# Reading a nanobody interface on a PemK-like protein

A proline, its side chain looped back onto its own backbone, sits in a strand of our target, a bacterial PemK-like protein. The binder is a 119-residue nanobody with three binding loops, CDR1 to CDR3. All structures and outcomes here are computed, and none has been measured.

Target sequence: MTPGSVFFDTNFSFHDGESGEKLFVVLGWDSGVAIVAKTTSRQHGRGTTFGCQPNDRLHNFYLPQHSCYFKKCTWVCLNEFYELNANEVLQKRFSGIISPVCNLTSDILKKLQLCALESLDISGRHENIIESSLV

Starting nanobody: EVQLVESGGGVVQPGGSLRLSCAASGFKFSKLNLYWYRQAAGIERELIASIDNDGFIGYVDSVKGRFTISRDNSENTMYLQMNSLRAEDTGLYYCATNEYDVYSMKKVWGQGTLVTVSS

Computed backbone of the complex, before any changes:
């Protein structure tokens, strides 16, 4: 998994303790640790200007329809970040839990990473990992 | 909308070889993650090999070293080369892929091709 990878996880454990299926984007990678963010296709008041939403309290990043594999408008949710380690990813790939879907272009990825670094919800640790893999 | 068609099944003696093919249509083949499953009588289908759209390959232990999965994106076809076949390899062999949405995954199956290993 590299920054800009879009992948599907069939059994992801969320911060609230629930598990489920979701599409994710890799924001950064350093020393066997990936920082990922979840996506949504539900608008719920989200802005549709391409990229970082400057007045969005949930700090979303808009990806237009068909910008990668997506058949729908998709937002990357930059108010919540997750860590995955290399061993976990490898095991999940081997068992078919994690599947690669597409890769963002380097232009989109850079805008996404810079947007993530502006999030009020990002930790110093996650910030460092994303910065170390900036494109 | 993705369609998968297996071929290459048949009857072979123990120690023999077969090559299975899975032709895919209805989606850009190079973007598909592809799988071989097998089903012996009275047992649920089991994953035996996988090849992702980025070339990552996985095998279950029972087939490692004997089976080789591959794909030819120019021919829209995945293959399973099966060598050193054993009686326990007898079963119906399916190819499969996943169709993804933001919230869900739907598995798409071929019809299957029968492999019989008998002395």
């Amino acid at each position: 998994m590299t920054p800009g990878s879009v992948f599907f996880d069939t059994n992801f454990s969320f911060h609230d303790g629930e598990s489920g299926e979701k599409l994710f984007v890799v924001l950064g990678w350093d020393s066997g640790v990936a920082i990922v963010a979840k996506t949504t296709s539900r608008q719920h008041g989200r802005g549709t200007t391409f990229g970082c939403q400057p007045n969005d309290r949930l700090h979303n990043f808009y990806l237009p329809q068909h910008s990668c594999y997506f058949k729908k408008c998709t937002w990357v949710c930059l108010n919540e970040f997750y860590e995955l380690n290399a061993n976990e990813v490898l095991q999940k790939r081997f068992s078919g839990i994690i599947s690669p879907v597409c890769n963002l272009t380097s232009d989109i990825l850079k805008k996404l990473q810079l947007c993530a670094l502006e999030s009020l919800d990002i930790s110093g640790r996650h910030e460092n990992i994303i910065e170390s893999s900036l494109v | 909308e993705v369609q998968l068609v297996e071929s290459g099944g048949g009857v072979v003696q123990p120690g023999g070889s077969l090559r299975l093919s899975c032709a895919a249509s209805g989606f850009k083949f190079s973007k598909l993650n592809l799988y071989w499953y097998r089903q012996a009588a009275g047992i649920e289908r089991e994953l035996i090999a996988s090849i992702d759209n980025d070339g990552f390959i996985g095998y279950v232990d029972s087939v490692k070293g004997r089976f080789t999965i591959s794909r030819d994106n120019s021919e829209n076809t995945m293959y399973l080369q099966m060598n050193s076949l054993r009686a326990e390899d007898t079963g119906l062999y399916y190819c499969a892929t996943n169709e993804y949405d933001v919230y869900s995954m739907k598995k798409v199956w071929g019809q299957g091709t029968l492999v019989t290993v008998s002395s």

Residues are numbered sequentially along each chain, not by an antibody scheme. Each step compares a variant with the reference, the best design so far. The first reference is the starting nanobody, which the model cannot place reliably on the target.

## Step 1: D52W

Q: What happens when the binder's Asp52, in CDR2, becomes tryptophan?

A: The modelled interaction gets weaker. A small acid gives way to a bulky ring, but neither design has a dependable pose, so contacts cannot explain the loss. Asp52 stays.

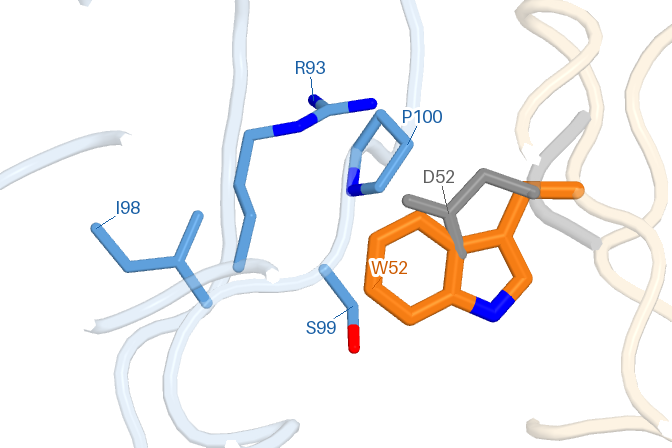
D52W near target Arg93 and Pro100, with the old side chain gray, the new one orange and target residues blue. The close-ups each come from a single predicted structure, whose polar contacts are dashed; only those that persist from model to model count as bonds in the text.

## Step 2: F27L/G58N

Q: How does the binder fare with leucine for Phe27 in CDR1 and asparagine for Gly58 in CDR2?

A: The calculation disfavors the pair. One edit removes an aromatic ring and the other adds a polar side chain. Placement remains uncertain and neither can be blamed alone, so both are dropped.

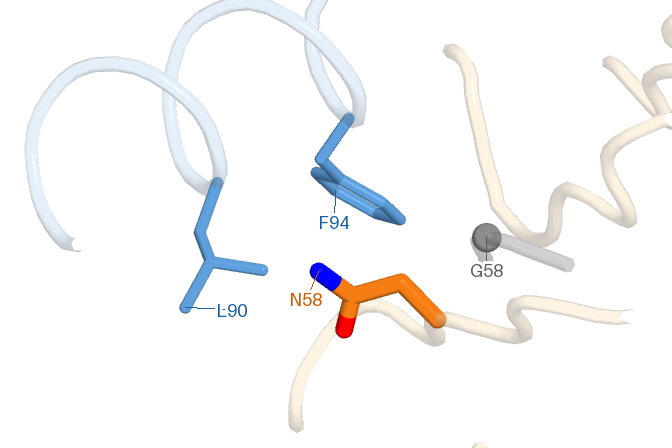
G58N beside target Leu90 and Phe94.

## Step 3: Y103D

Q: What if the binder's Tyr103, in CDR3, becomes aspartate?

A: Binding becomes far more likely, by the model, and Y103D enters the reference. The nanobody now takes a well-defined position, with Asp103 only grazing target Phe8, Glu21 and Lys22. Shedding bulk or bringing an acid near that lysine may help, but such light contacts leave the size of the gain unexplained.

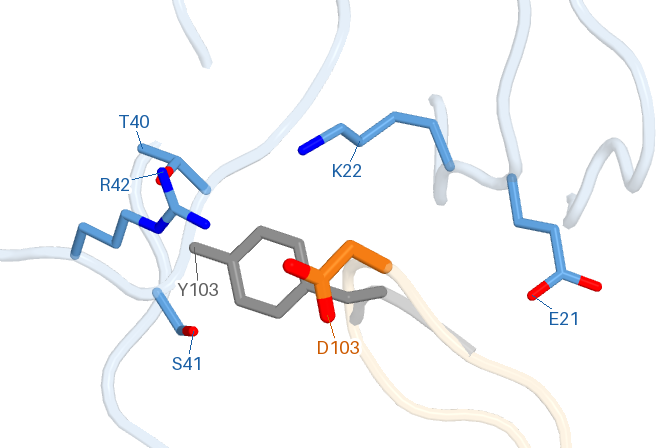
Y103D among target Glu21, Lys22 and Arg42.

## Step 4: N53E

Q: What does glutamate do in place of the binder's Asn53, in CDR2?

A: The predicted interaction gets much weaker, so Asn53 stays. It rests against target Pro100 and hydrogen-bonds to its backbone, whereas the variant cannot be placed reliably. Glutamate is longer and cannot donate a hydrogen bond to a backbone carbonyl, which may be the problem.

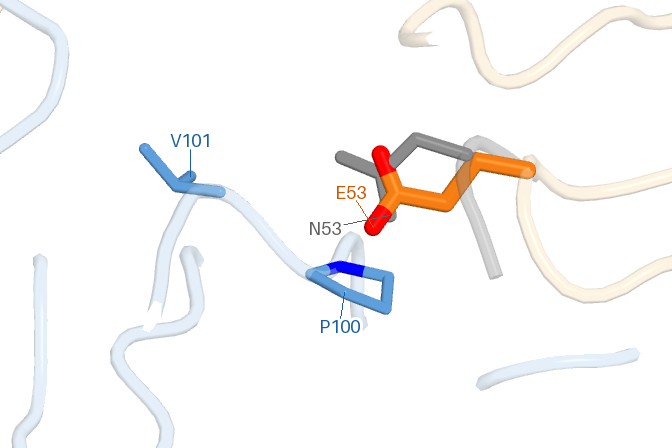
N53E beside target Pro100 and Val101.

## Step 5: K28P

Q: What follows from replacing the binder's Lys28, in CDR1, with proline?

A: The calculation favors it, and K28P is carried forward. Neither residue keeps a consistent contact with the target, so the interface offers no direct explanation. Proline restricts the backbone and may steady a useful loop shape.

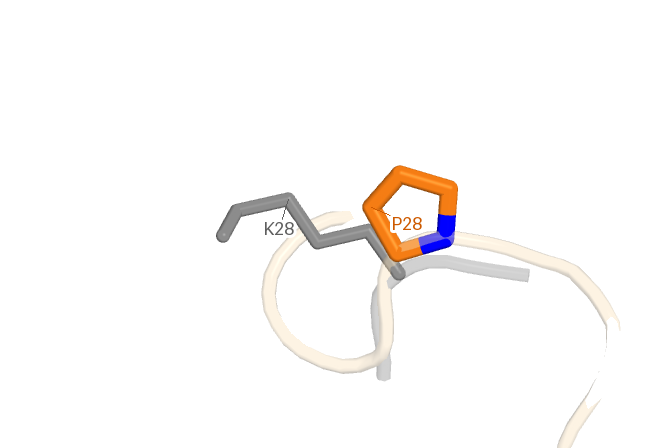
K28P, with no target residue close enough to draw.

## Step 6: Y100N

Q: How does asparagine compare with the binder's Tyr100, in CDR3?

A: It is strongly disfavored by the calculation, and Tyr100 remains. The tyrosine lies against target Phe8, Phe70, Ser99 and Val101 and hydrogen-bonds to that serine. With asparagine, the pose becomes uncertain. A small amide probably cannot cover this largely nonpolar patch.

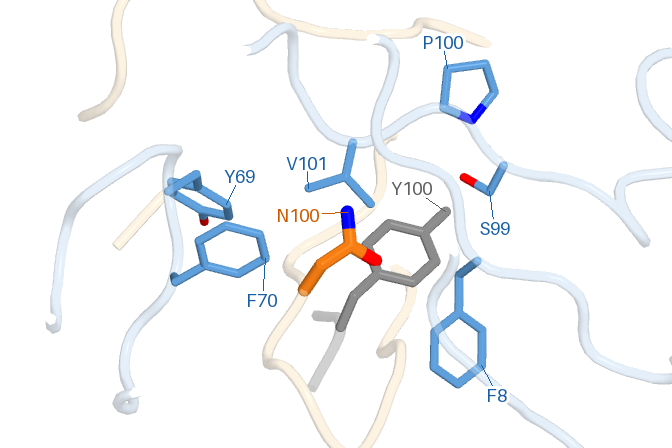
Y100N among target Phe8, Phe70, Ser99 and Val101.

## Step 7: Y100F/D101E

Q: What if CDR3 takes phenylalanine for Tyr100 and glutamate for Asp101?

A: The modelled interaction weakens sharply, and neither edit is kept. Binder Phe100 packs against target Phe8, Tyr69, Ser99 and Val101 and gains a backbone hydrogen bond to Tyr69, but the bond to Ser99 is gone. Binder Asp101 has a salt bridge with target Lys72, whereas Glu101 only brushes that lysine, Phe8, Leu23 and Phe70. This step cannot separate the two losses.

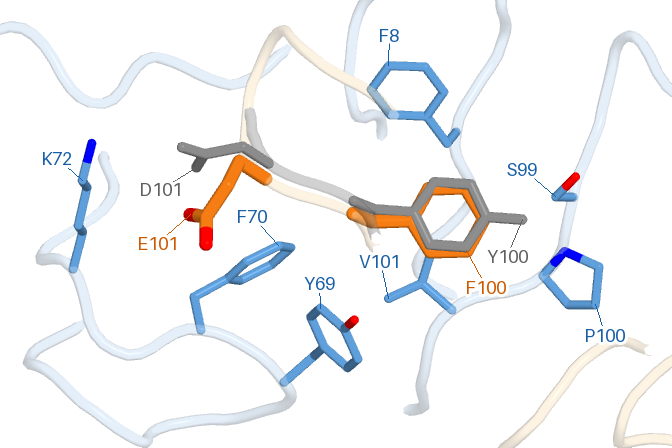
Y100F/D101E with target Phe8, Tyr69, Lys72 and Ser99.

## Step 8: F56E

Q: What comes of turning the binder's Phe56, in CDR2, into glutamate?

A: By the model, this variant is much less likely to bind, so Phe56 stays. Its ring lies on Leu90, Arg93 and Phe94 of a target helix, while glutamate hardly reaches the last two. Nonpolar coverage seems to matter more here than a charge complementary to the arginine.

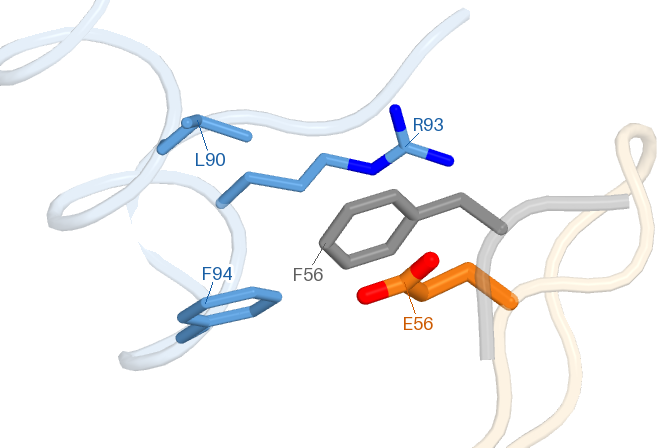
F56E against target Leu90, Arg93 and Phe94.

## Step 9: E99S

Q: What is the effect of shortening the binder's Glu99, in CDR3, to serine?

A: The calculation disfavors it heavily, and Glu99 is retained. The glutamate has no lasting target contact. The serine skims target Tyr69 and Lys71, and binder Tyr100 gains a backbone hydrogen bond to Tyr69. These contacts do not explain the loss, which might reflect loop shape or longer-range charge effects.

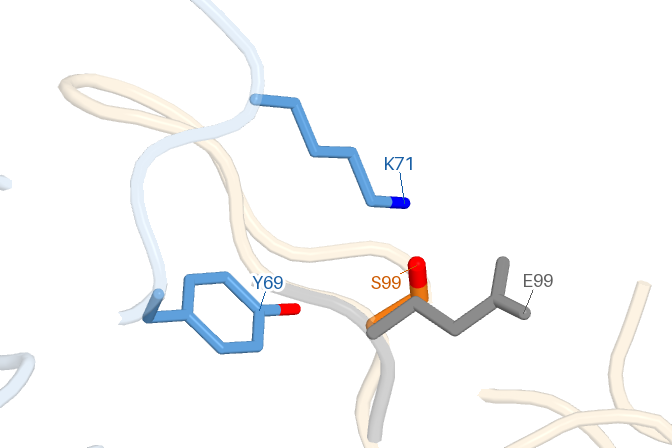
E99S near target Tyr69 and Lys71.

## Step 10: Y100N/D103E

Q: How does CDR3 do with asparagine for Tyr100 together with glutamate for Asp103?

A: Predicted binding is far weaker, and the reference stands. No dependable pose remains to support binder Tyr100's packing or the light contacts Asp103 makes with target Phe8, Glu21, Lys22 and Arg42. Since Y100N alone causes a large drop, this says little about D103E.

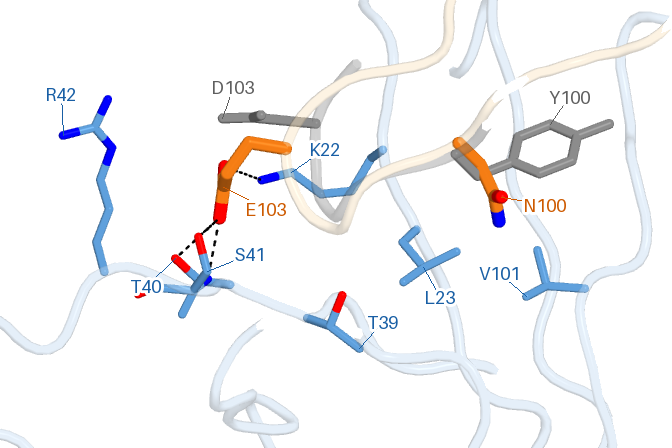
Y100N/D103E with target Lys22, Arg42 and Val101.

## Step 11: N53D/D54T

Q: What happens when CDR2 has aspartate for Asn53 and threonine for Asp54?

A: The model finds binding far less likely, and both edits are set aside. In the reference, binder Asn53 hydrogen-bonds to the backbone of target Pro100 and Val101, and binder Asp54 forms a salt bridge with target Arg93. The variant has no settled position. Losing the amide donor, the salt bridge or both could be responsible.

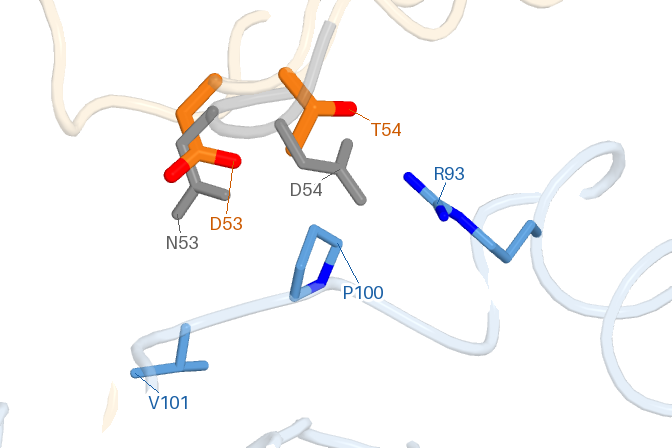
N53D/D54T near target Arg93, Pro100 and Val101.

## Step 12: N33Q

Q: What if the binder's Asn33, in CDR1, is lengthened to glutamine?

A: The computed interaction becomes much weaker, so Asn33 stays. It sits against target Pro100 and hydrogen-bonds to its backbone, while the variant's placement is unreliable. Glutamine carries the same amide one carbon further out, which suggests that exact reach matters.

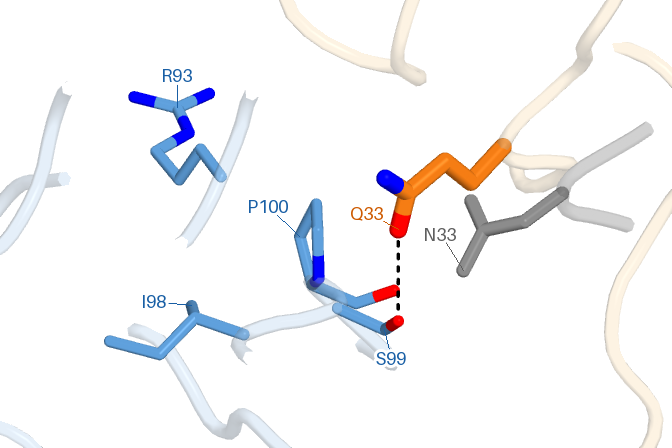
N33Q beside target Ser99 and Pro100.

## Step 13: V102Y

Q: How does tyrosine fare in place of the binder's Val102, in CDR3?

A: It is disfavored by a wide margin in the calculation, and Val102 is kept. The valine nestles against target Thr39, Thr40 and Ser41, and its backbone hydrogen-bonds to that of target Leu23. Tyrosine leaves the pose unresolved, perhaps because its ring holds the two backbones apart.

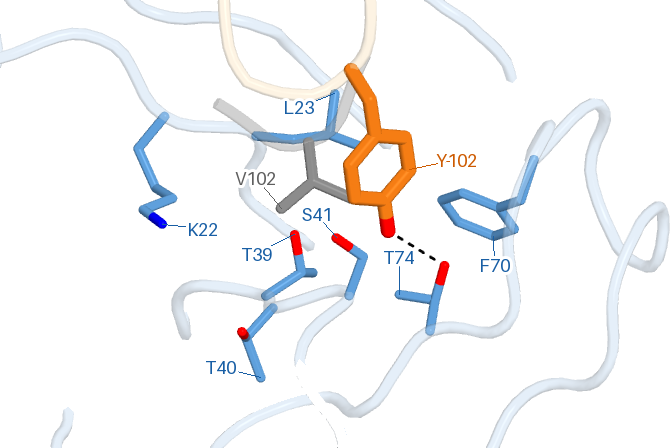
V102Y among target Leu23, Thr39, Thr40 and Ser41.

## Step 14: D101Y

Q: And what does tyrosine do at the binder's Asp101, next door in CDR3?

A: The modelled interaction gets stronger, and D101Y joins the reference. The salt bridge to target Lys72 disappears, and the tyrosine makes only glancing contact with target Phe8 and Leu23. The contacts do not account for the gain, but that salt bridge is evidently dispensable in the model.

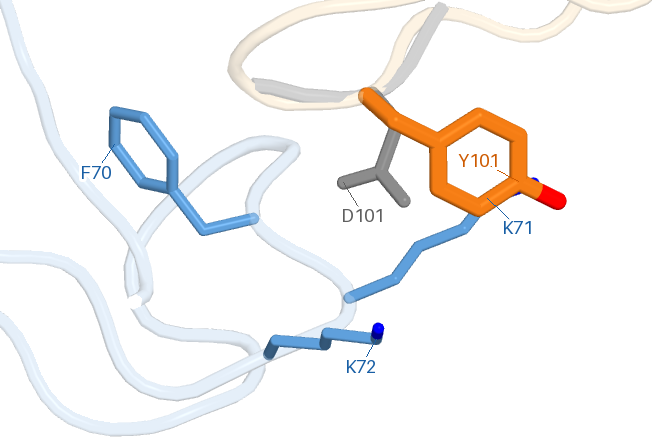
D101Y near target Phe70, Lys71 and Lys72.

## Step 15: G58A/M105H

Q: What results from alanine for Gly58 in CDR2 with histidine for Met105 in CDR3?

A: The pair is favored by the calculation, and both edits are carried forward. Binder Ala58 meets target Phe94, where glycine has no stable contact. Binder His105 keeps methionine's packing against target Phe8 and adds a hydrogen bond to target Glu21. Both the added methyl and the polar ring plausibly help, but neither is tested alone.

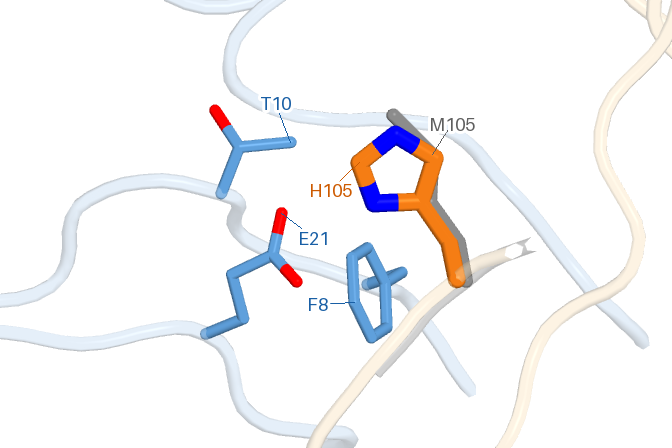
M105H with target Phe8, Thr10 and Glu21.

## Step 16: S104F

Q: What happens when the binder's Ser104, in CDR3, becomes phenylalanine?

A: Binding is much less likely, by the model, so Ser104 remains. The serine lightly touches target Phe8 and Glu21, and the variant cannot be positioned with confidence. A large ring may crowd the interface or distort the loop.

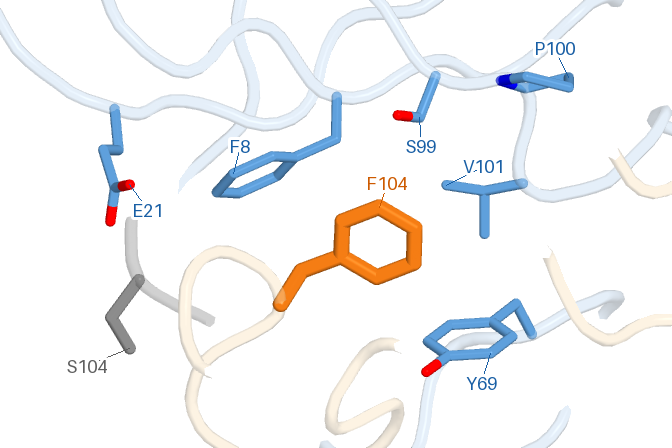
S104F laid onto the earlier design's pose, with target Phe8, Glu21 and Tyr69.

## What this target wants from a binder

The best design overall comes from step 15. It carries K28P/G58A/D101Y/Y103D/M105H, has a confidently predicted interface and is strongly favored over the start.

Final nanobody: EVQLVESGGGVVQPGGSLRLSCAASGFPFSKLNLYWYRQAAGIERELIASIDNDGFIAYVDSVKGRFTISRDNSENTMYLQMNSLRAEDTGLYYCATNEYYVDSHKKVWGQGTLVTVSS

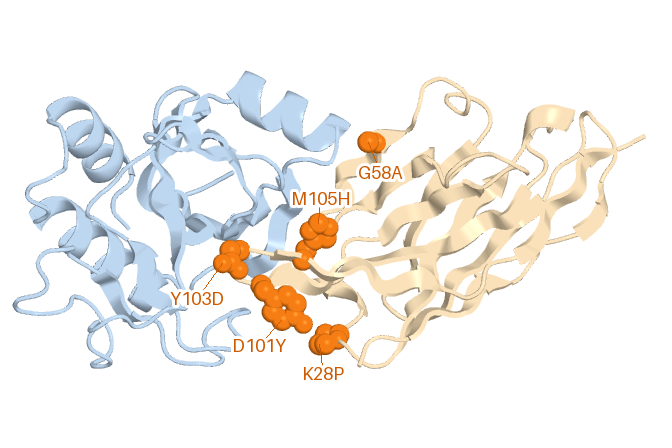
The final complex, with the target pale blue, the binder pale orange and side chains that differ from the start as orange spheres.

The predictions favor aromatic rings on two largely nonpolar patches. Binder Tyr100 covers target Phe8, Tyr69 and Val101 while hydrogen-bonding to Ser99. Binder Phe56 covers the target helix at Leu90, Arg93 and Phe94, with the binder's small Ala58 alongside. Elsewhere, binder Phe27 rests on target Tyr69, and binder His105 engages target Phe8 and Glu21.

Around target Pro100 and Val101, the predictions favor short amides, binder Asn33 and Asn53, that bond to the backbone. The binder's acidic Asp52 and Asp54 both pair with target Arg93, and its compact Val102 makes a backbone bond with target Leu23. The model also prefers binder Pro28, Glu99, Tyr101 and Asp103, although they make little or no contact.

The changes to avoid, by these predictions, are large rings at binder positions 52, 102, 103 and 104, glutamate at 53 or 56, a longer amide at 33, and small polar replacements at 99 or 100.